# Shaping a minibinder for an ABM domain-containing protein

The target is an ABM domain-containing protein: MSVMVTVEFPLQPGKRDEFIGLLREALKDTRAYDGNESVDTLVEHGDTSVLLIEKWQTAEHHKAYHQWRIDTGLGELIGPFVSGAPIVRYFDSNIA

The starting minibinder is: SEEFYKALMDLLRKLYKKGKEEIKKAFPEGSPEYEARMEALMDAYLRMMIAIQLAMREAKKQQ

A model of the two together, with the target as the first chain:
Amino acid sequence: MSVMVTVEFPLQPGKRDEFIGLLREALKDTRAYDGNESVDTLVEHGDTSVLLIEKWQTAEHHKAYHQWRIDTGLGELIGPFVSGAPIVRYFDSNIA
Amino acid sequence: SEEFYKALMDLLRKLYKKGKEEIKKAFPEGSPEYEARMEALMDAYLRMMIAIQLAMREAKKQQ
Repeated sequence: MSVMVTVEFPLQPGKRDEFIGLLREALKDTRAYDGNESVDTLVEHGDTSVLLIEKWQTAEHHKAYHQWRIDTGLGELIGPFVSGAPIVRYFDSNIA
Repeated sequence: SEEFYKALMDLLRKLYKKGKEEIKKAFPEGSPEYEARMEALMDAYLRMMIAIQLAMREAKKQQ
């Protein structure tokens, strides 16, 4: 069963558009990464955060991807735009 | 100074690499202990890198 992963980026004021531009380029690699099935980008009303809703084959696939991002400089990449560390959560799909 | 914060980030990168090496020595890859320690290390590293950049921006406002 695929897993759903959410990644919330709290943003510095006025950084939303520039950060979205960064994501457009970065998510090309995300969508190409082993195990990724989809990524949707959502902007919170009030422009205070960006939420990625991701689908992955397994949680292990996303953990490997997350490791790769951190090892290749995720903190330096997003640091100019965020007001704190991203929040990552893992969810199983359910029928409601 | 900006150079100070960049040096601090360089030190943090070295500590991150060393921390990964120590976890690999102490625990079998794939074990629950390995996974928990690696996750904690990655989380701490990411949070500290972001915190240093926020501190650097705040220091620039004071100049």

Every structure and every effect on binding described here comes from computation, not from experiment.

## Polar contacts on the two helices

With the starting binder as the reference, what does p.Tyr16His + p.Gln53Asn do?

Result: The pair is predicted to be strongly deleterious. Binder His16 keeps tyrosine's hydrogen bond to target Asp71 but loses target Gln67 and Ile70. The shorter binder Asn53 rests against target Gly79 instead of bonding to the backbone of target Gly75. Either edit could be responsible.

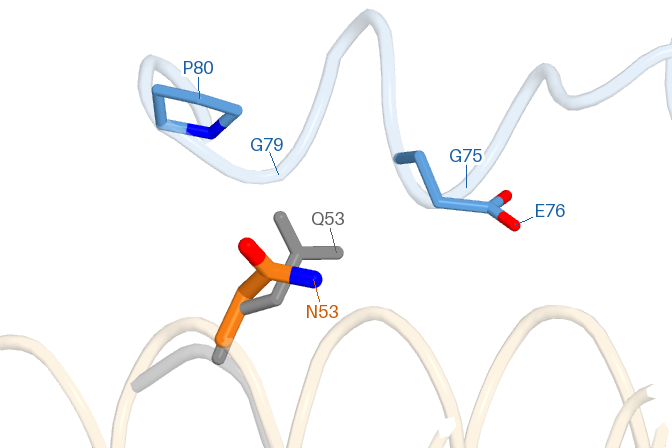
The p.Gln53Asn edit near target Gly75 and Gly79, with the old side chain gray, the new one orange and target residues blue. Dashes in these pictures mark polar contacts in a single prediction; some don't hold up in repeat predictions, and the text doesn't count them.

What about p.Arg57Tyr, on the binder's second helix?

Result: It is predicted to diminish binding. Both side chains only graze the target, but binder Gln53 loses its hydrogen bond to target Gly75, so the cost may be indirect.

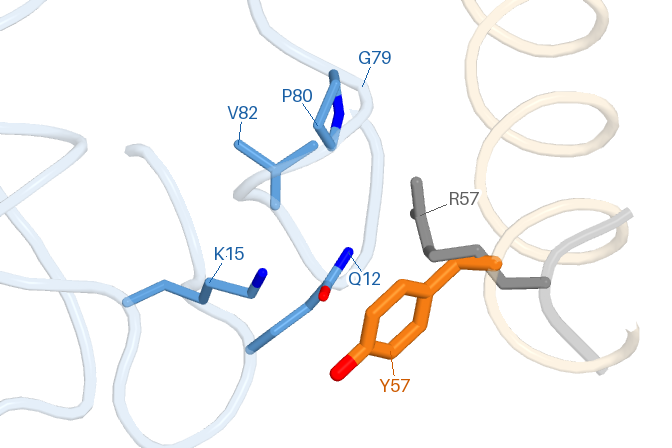
The p.Arg57Tyr edit near target Gln12, Lys15, Gly79 and Pro80.

How does the same exchange fare on the first helix, as p.Arg13Tyr?

Result: This variant is predicted to be deleterious. The arginine forms a salt bridge with target Glu76, whereas the uncharged tyrosine finds no lasting partner. Positive charge probably matters here.

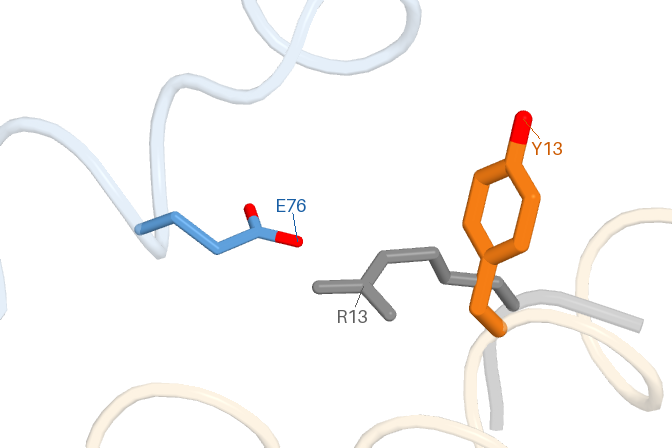
The p.Arg13Tyr edit beside target Glu76.

## Along the target from Gln67 to Glu76

What happens when two second-helix methionines change, in p.Met42His + p.Met48Leu?

Result: The pair is predicted to be beneficial and joins the reference. Binder His42 sits against target Gln67 and Ile70 as methionine did, while position 48 makes no stable contact either way. Binder Tyr16 shifts its packing from target Ile70 to Asp71, and binder Arg13 and Met49 gain packing. Neither edit can be credited alone.

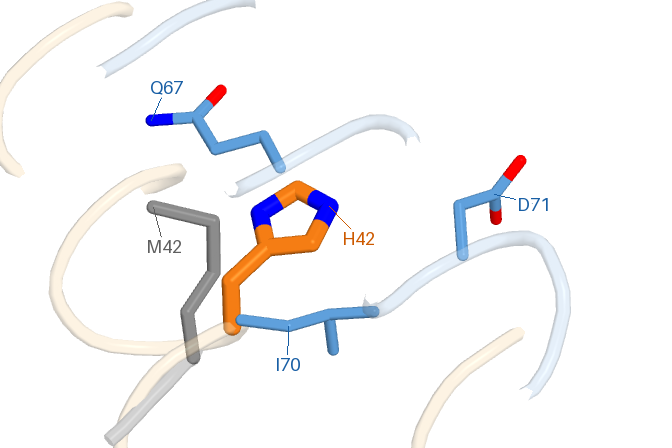
The p.Met42His edit near target Gln67, Ile70 and Asp71.

What follows from one edit on each helix, p.Lys20Met + p.Met49Ile?

Result: Together they are predicted to boost binding, and both are carried forward. Binder position 20 gives up its salt bridge to target Asp71, but binder Arg13 and Lys17 each form one, with Arg13 leaving target Glu76 and also bonding to the Asp71 backbone. Binder Ile49 keeps methionine's contacts with target Gly75 and Glu76. The rearranged charge pairs may explain the gain.

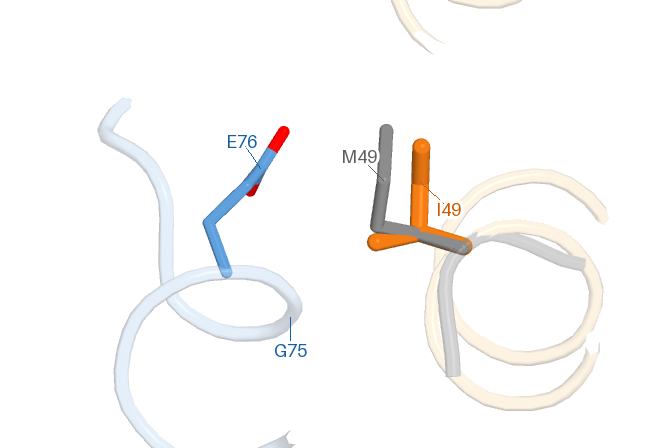
The p.Met49Ile edit beside target Gly75 and Glu76.

How does the second helix respond to p.Met38Val + p.His42Lys?

Result: Predicted binding diminishes sharply. Both positions keep their contacts, yet binder Arg13 and Lys17 lose their bridges to target Asp71. Binder Glu39 also leaves target Lys63, and binder Arg57 approaches the like charge of target Lys15. The harm seems to be spread across the interface.

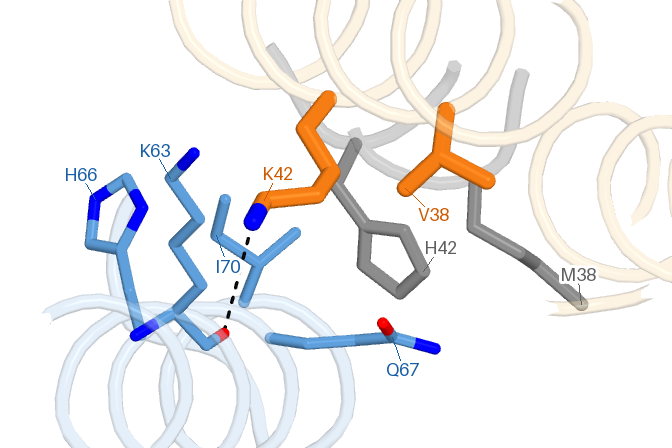
The p.Met38Val + p.His42Lys edits near target Lys63, His66, Gln67 and Ile70.

## The nonpolar patch and its neighbours

Suppose two side chains shrink, in p.Arg13Val + p.Leu46Ala: what then?

Result: The variant is predicted to be strongly deleterious, and it cannot be placed reliably on the target. Valine cannot reproduce arginine's salt bridge to target Asp71, and alanine is probably too small to cover target Ile70, Leu74 and Pro86 as leucine does.

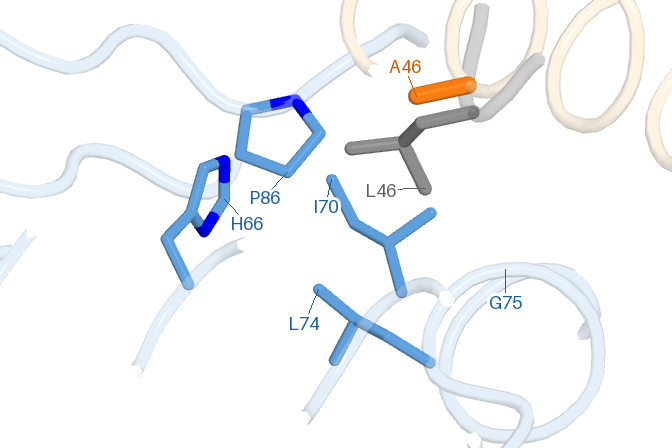
The p.Leu46Ala edit near target Ile70, Leu74 and Pro86, with the variant laid onto the reference pose.

What if two side chains grow, in p.Gly19Ala + p.His42Arg?

Result: These edits are predicted to diminish binding greatly. Binder position 19, on the first helix, still has no stable target contact. Binder Arg42 adds a hydrogen bond to target Gln67, but both salt bridges to target Asp71 disappear, which may outweigh it.

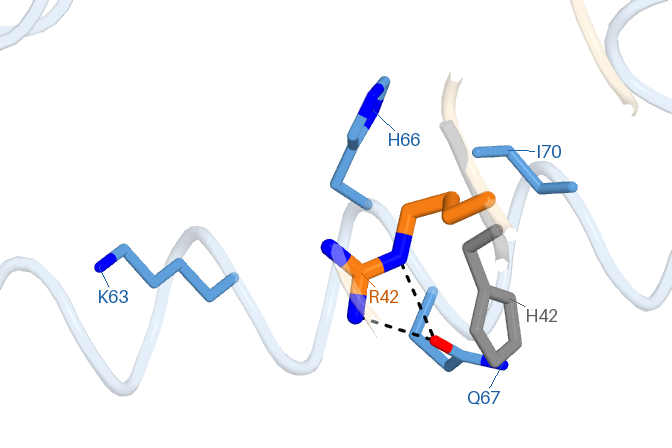
The p.His42Arg edit near target Lys63, His66, Gln67 and Ile70.

Where does p.Tyr16Leu + p.Ile50Pro lead?

Result: The prediction is strongly deleterious, with no dependable binding geometry. Leucine lacks the hydroxyl that bonds to target Asp71. Proline tends to disrupt helices, and here it replaces an isoleucine nestled among target Ile78, Val82, Gly84 and Ala85. Either could be to blame.

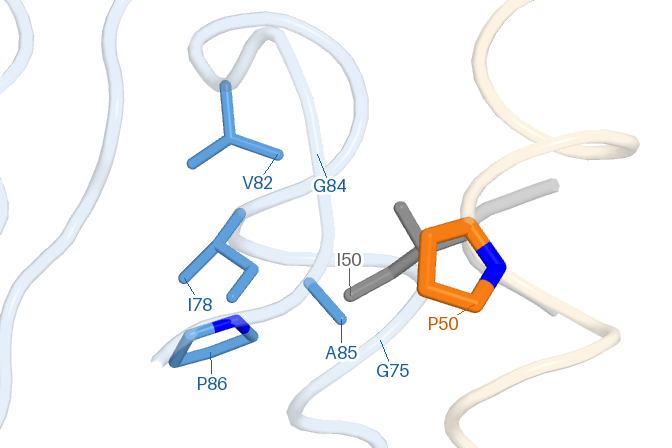
The p.Ile50Pro edit near target Ile78, Val82 and Ala85, with the variant laid onto the reference pose.

What does a hydroxyl do when introduced by p.Ile49Thr?

Result: It is predicted to diminish binding markedly. Threonine still touches target Gly75 and Glu76, but binder Arg13 swings from target Asp71 to Glu76. A larger, nonpolar side chain may hold this region in a better arrangement.

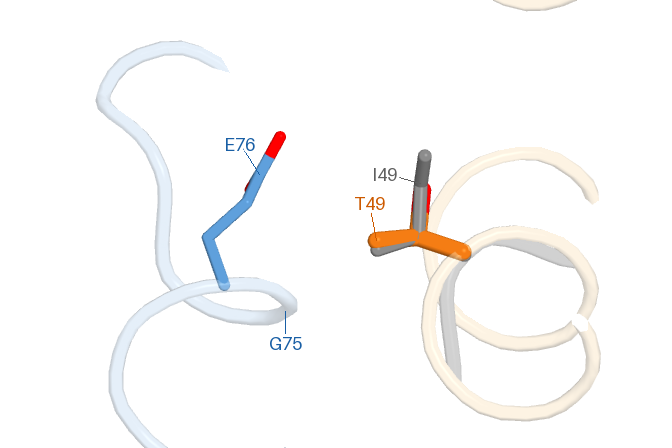
The p.Ile49Thr edit beside target Gly75 and Glu76.

How about adding bulk at one site and trimming another, with p.Met38Phe + p.Ile50Val?

Result: This combination is predicted to be highly deleterious, and its placement is uncertain. Valine may underfill the patch around target Ile78 and Val82, or phenylalanine may fit poorly near target Gln67. No reliable contacts settle the matter.

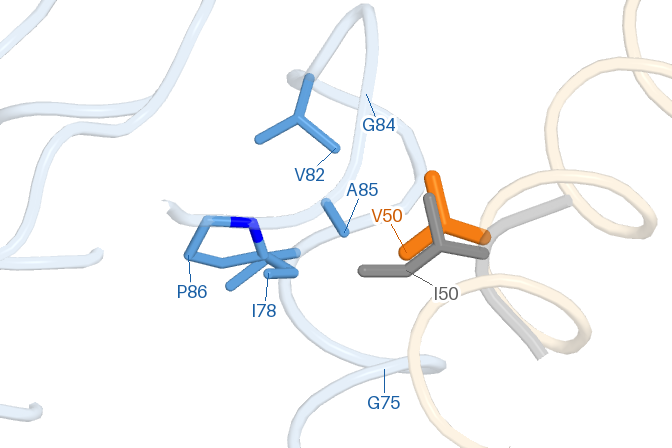
The p.Ile50Val edit near target Ile78, Val82, Gly84 and Ala85.

## The rim of the interface

What comes of placing an asparagine on each helix, in p.Met20Asn + p.Leu54Asn?

Result: The pair is predicted to diminish binding steeply. Binder Asn20 and Asn54 gain hydrogen bonds to target Gln67 and Gln12, respectively. However, leucine's contact with target Ser83 goes, as do both bridges to target Asp71. New hydrogen bonds apparently do not repay those losses.

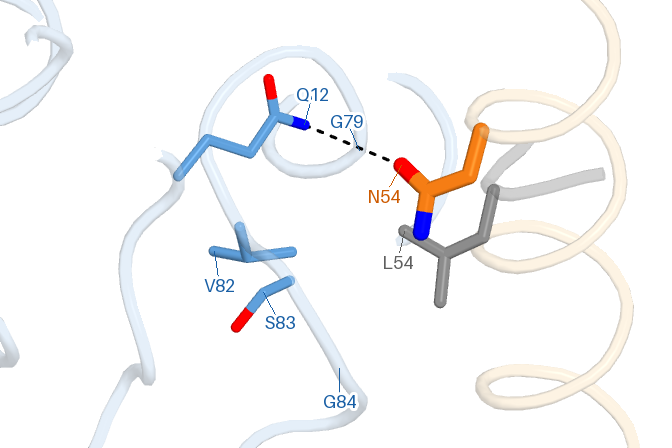
The p.Leu54Asn edit near target Gln12 and Ser83.

What does p.Met38Val do on its own?

Result: It is predicted to be strongly deleterious. Both side chains merely brush target Gln67, so local contacts do not explain this. Farther off, binder Arg13 and Lys17 lose their bridges to target Asp71, suggesting an indirect effect.

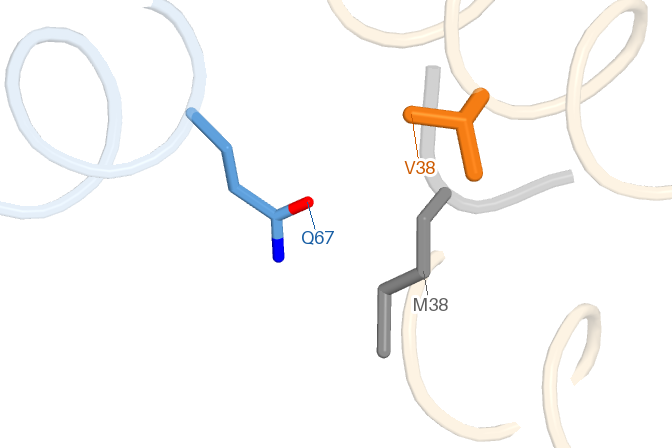
The p.Met38Val edit beside target Gln67.

## Around target Ile70

How does an aromatic ring fare in p.Leu46Phe?

Result: The edit is predicted to diminish binding severely. Phenylalanine gains target Gly75, Ile78 and Ala85 but loses Leu74, and the binder shifts. Target Asp71 loses its hydrogen bond from binder Tyr16 and its bridge to binder Arg13. The ring seems too bulky for the original fit.

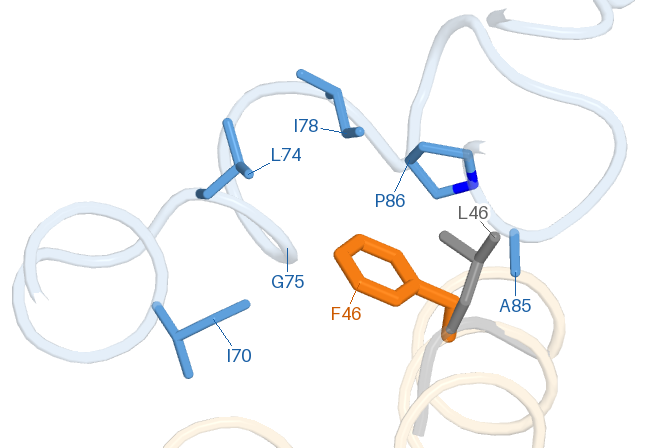
The p.Leu46Phe edit near target Ile70, Leu74, Ile78 and Pro86, with the reference laid onto the variant's pose.

And what of p.His42Lys alone?

Result: A strongly deleterious effect is predicted. Lysine keeps its contacts with target Gln67 and Ile70 and forms a salt bridge to target Asp71, while binder Arg13 and Lys17 lose theirs. Every variant with lysine or arginine here loses those two bridges, so a long, positive side chain may unsettle them.

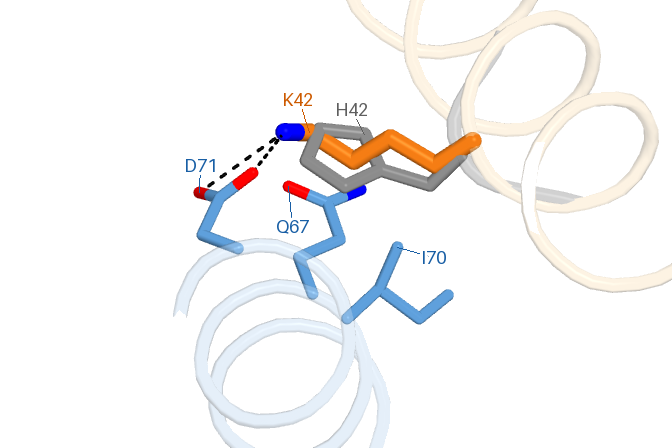
The p.His42Lys edit near target Gln67, Ile70 and Asp71.

What happens when adjacent residues are enlarged, in p.Tyr45Trp + p.Leu46Tyr?

Result: Binding is predicted to diminish greatly, and no trustworthy pose emerges. Both original residues lie against target Ile70, so crowding is plausible. That would agree with the phenylalanine variant at binder position 46, though tryptophan's share is unknown.

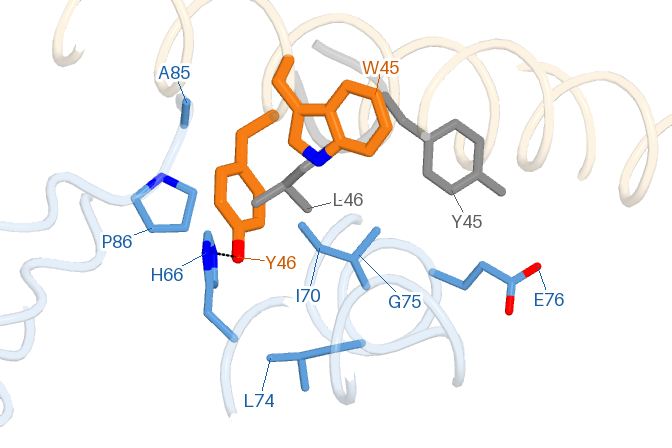
The p.Tyr45Trp + p.Leu46Tyr edits near target Ile70, Leu74 and Pro86.

## From target Asp71 to Pro80

What is the effect of a short amide, in p.Arg13Asn?

Result: It is predicted to be deleterious. Asparagine makes no lasting contact, giving up both the salt bridge and the backbone hydrogen bond to target Asp71. Binder Lys17 loses its bridge too. Arginine's charge and reach both appear useful.

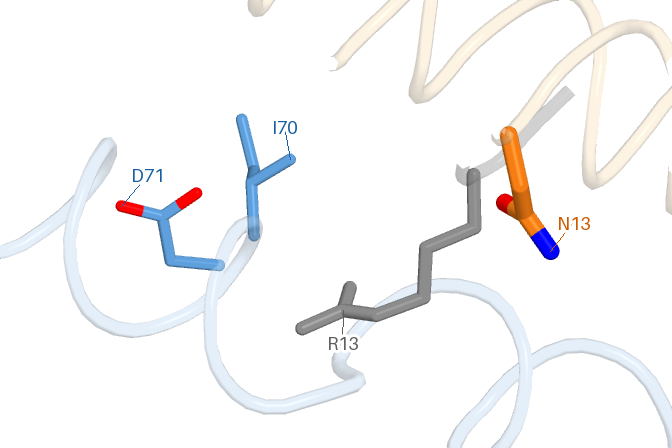
The p.Arg13Asn edit near target Ile70 and Asp71.

What does exchanging an amide for a ring do, in p.Gln53Tyr?

Result: It is predicted to boost binding and becomes the reference. Glutamine was resting against target Gly79 alone, while tyrosine spans target Glu76, Gly79 and Pro80. Glycine leaves a flat stretch of helix exposed, which plausibly suits a broad ring.

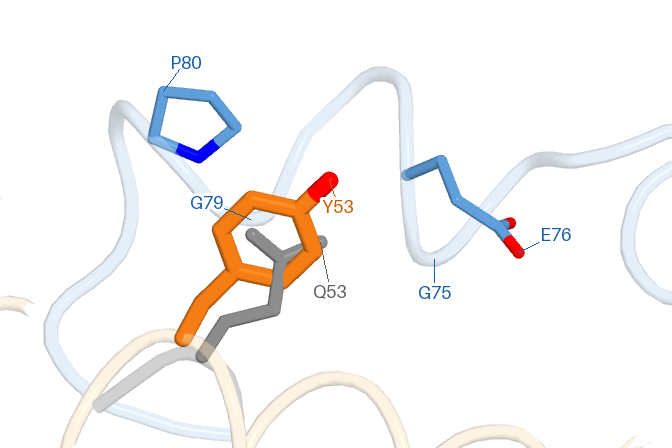
The p.Gln53Tyr edit near target Glu76, Gly79 and Pro80.

## The whole interface

The best design carries p.Lys20Met + p.Met42His + p.Met48Leu + p.Met49Ile + p.Gln53Tyr. It is predicted to bind far better than the start, with a confidently modelled interface.

Its sequence is: SEEFYKALMDLLRKLYKKGMEEIKKAFPEGSPEYEARMEALHDAYLRLIIAIYLAMREAKKQQ

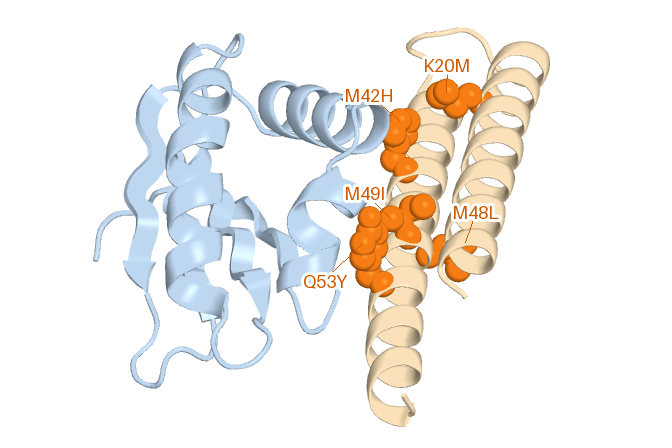
The final complex, with the target pale blue, the binder pale orange and side chains that differ from the start as orange spheres.

On the binder's first helix, the predictions favor the long, positive Arg13 and the hydrogen-bonding Tyr16, both directed at target Asp71. On the second, they favor His42 and Tyr45 against target Ile70, Leu46 and Ile50 across the nonpolar patch, Ile49 over target Gly75 and Glu76, and an aromatic Tyr53 over target Gly79. At the rim, they favor keeping binder Met38, along with Glu39 paired with target Lys63, Leu54 against target Ser83, and Arg57 bonded to the backbone of target Gly79 and Pro80.

In the binder, the predictions disfavor lysine or arginine at 42, rings at 46, threonine at 49 and valine at 38. Shrinking 46 or changing 50 also looks unfavorable, although only paired edits support this. Above all, they disfavor new contacts gained at the expense of the network around target Asp71.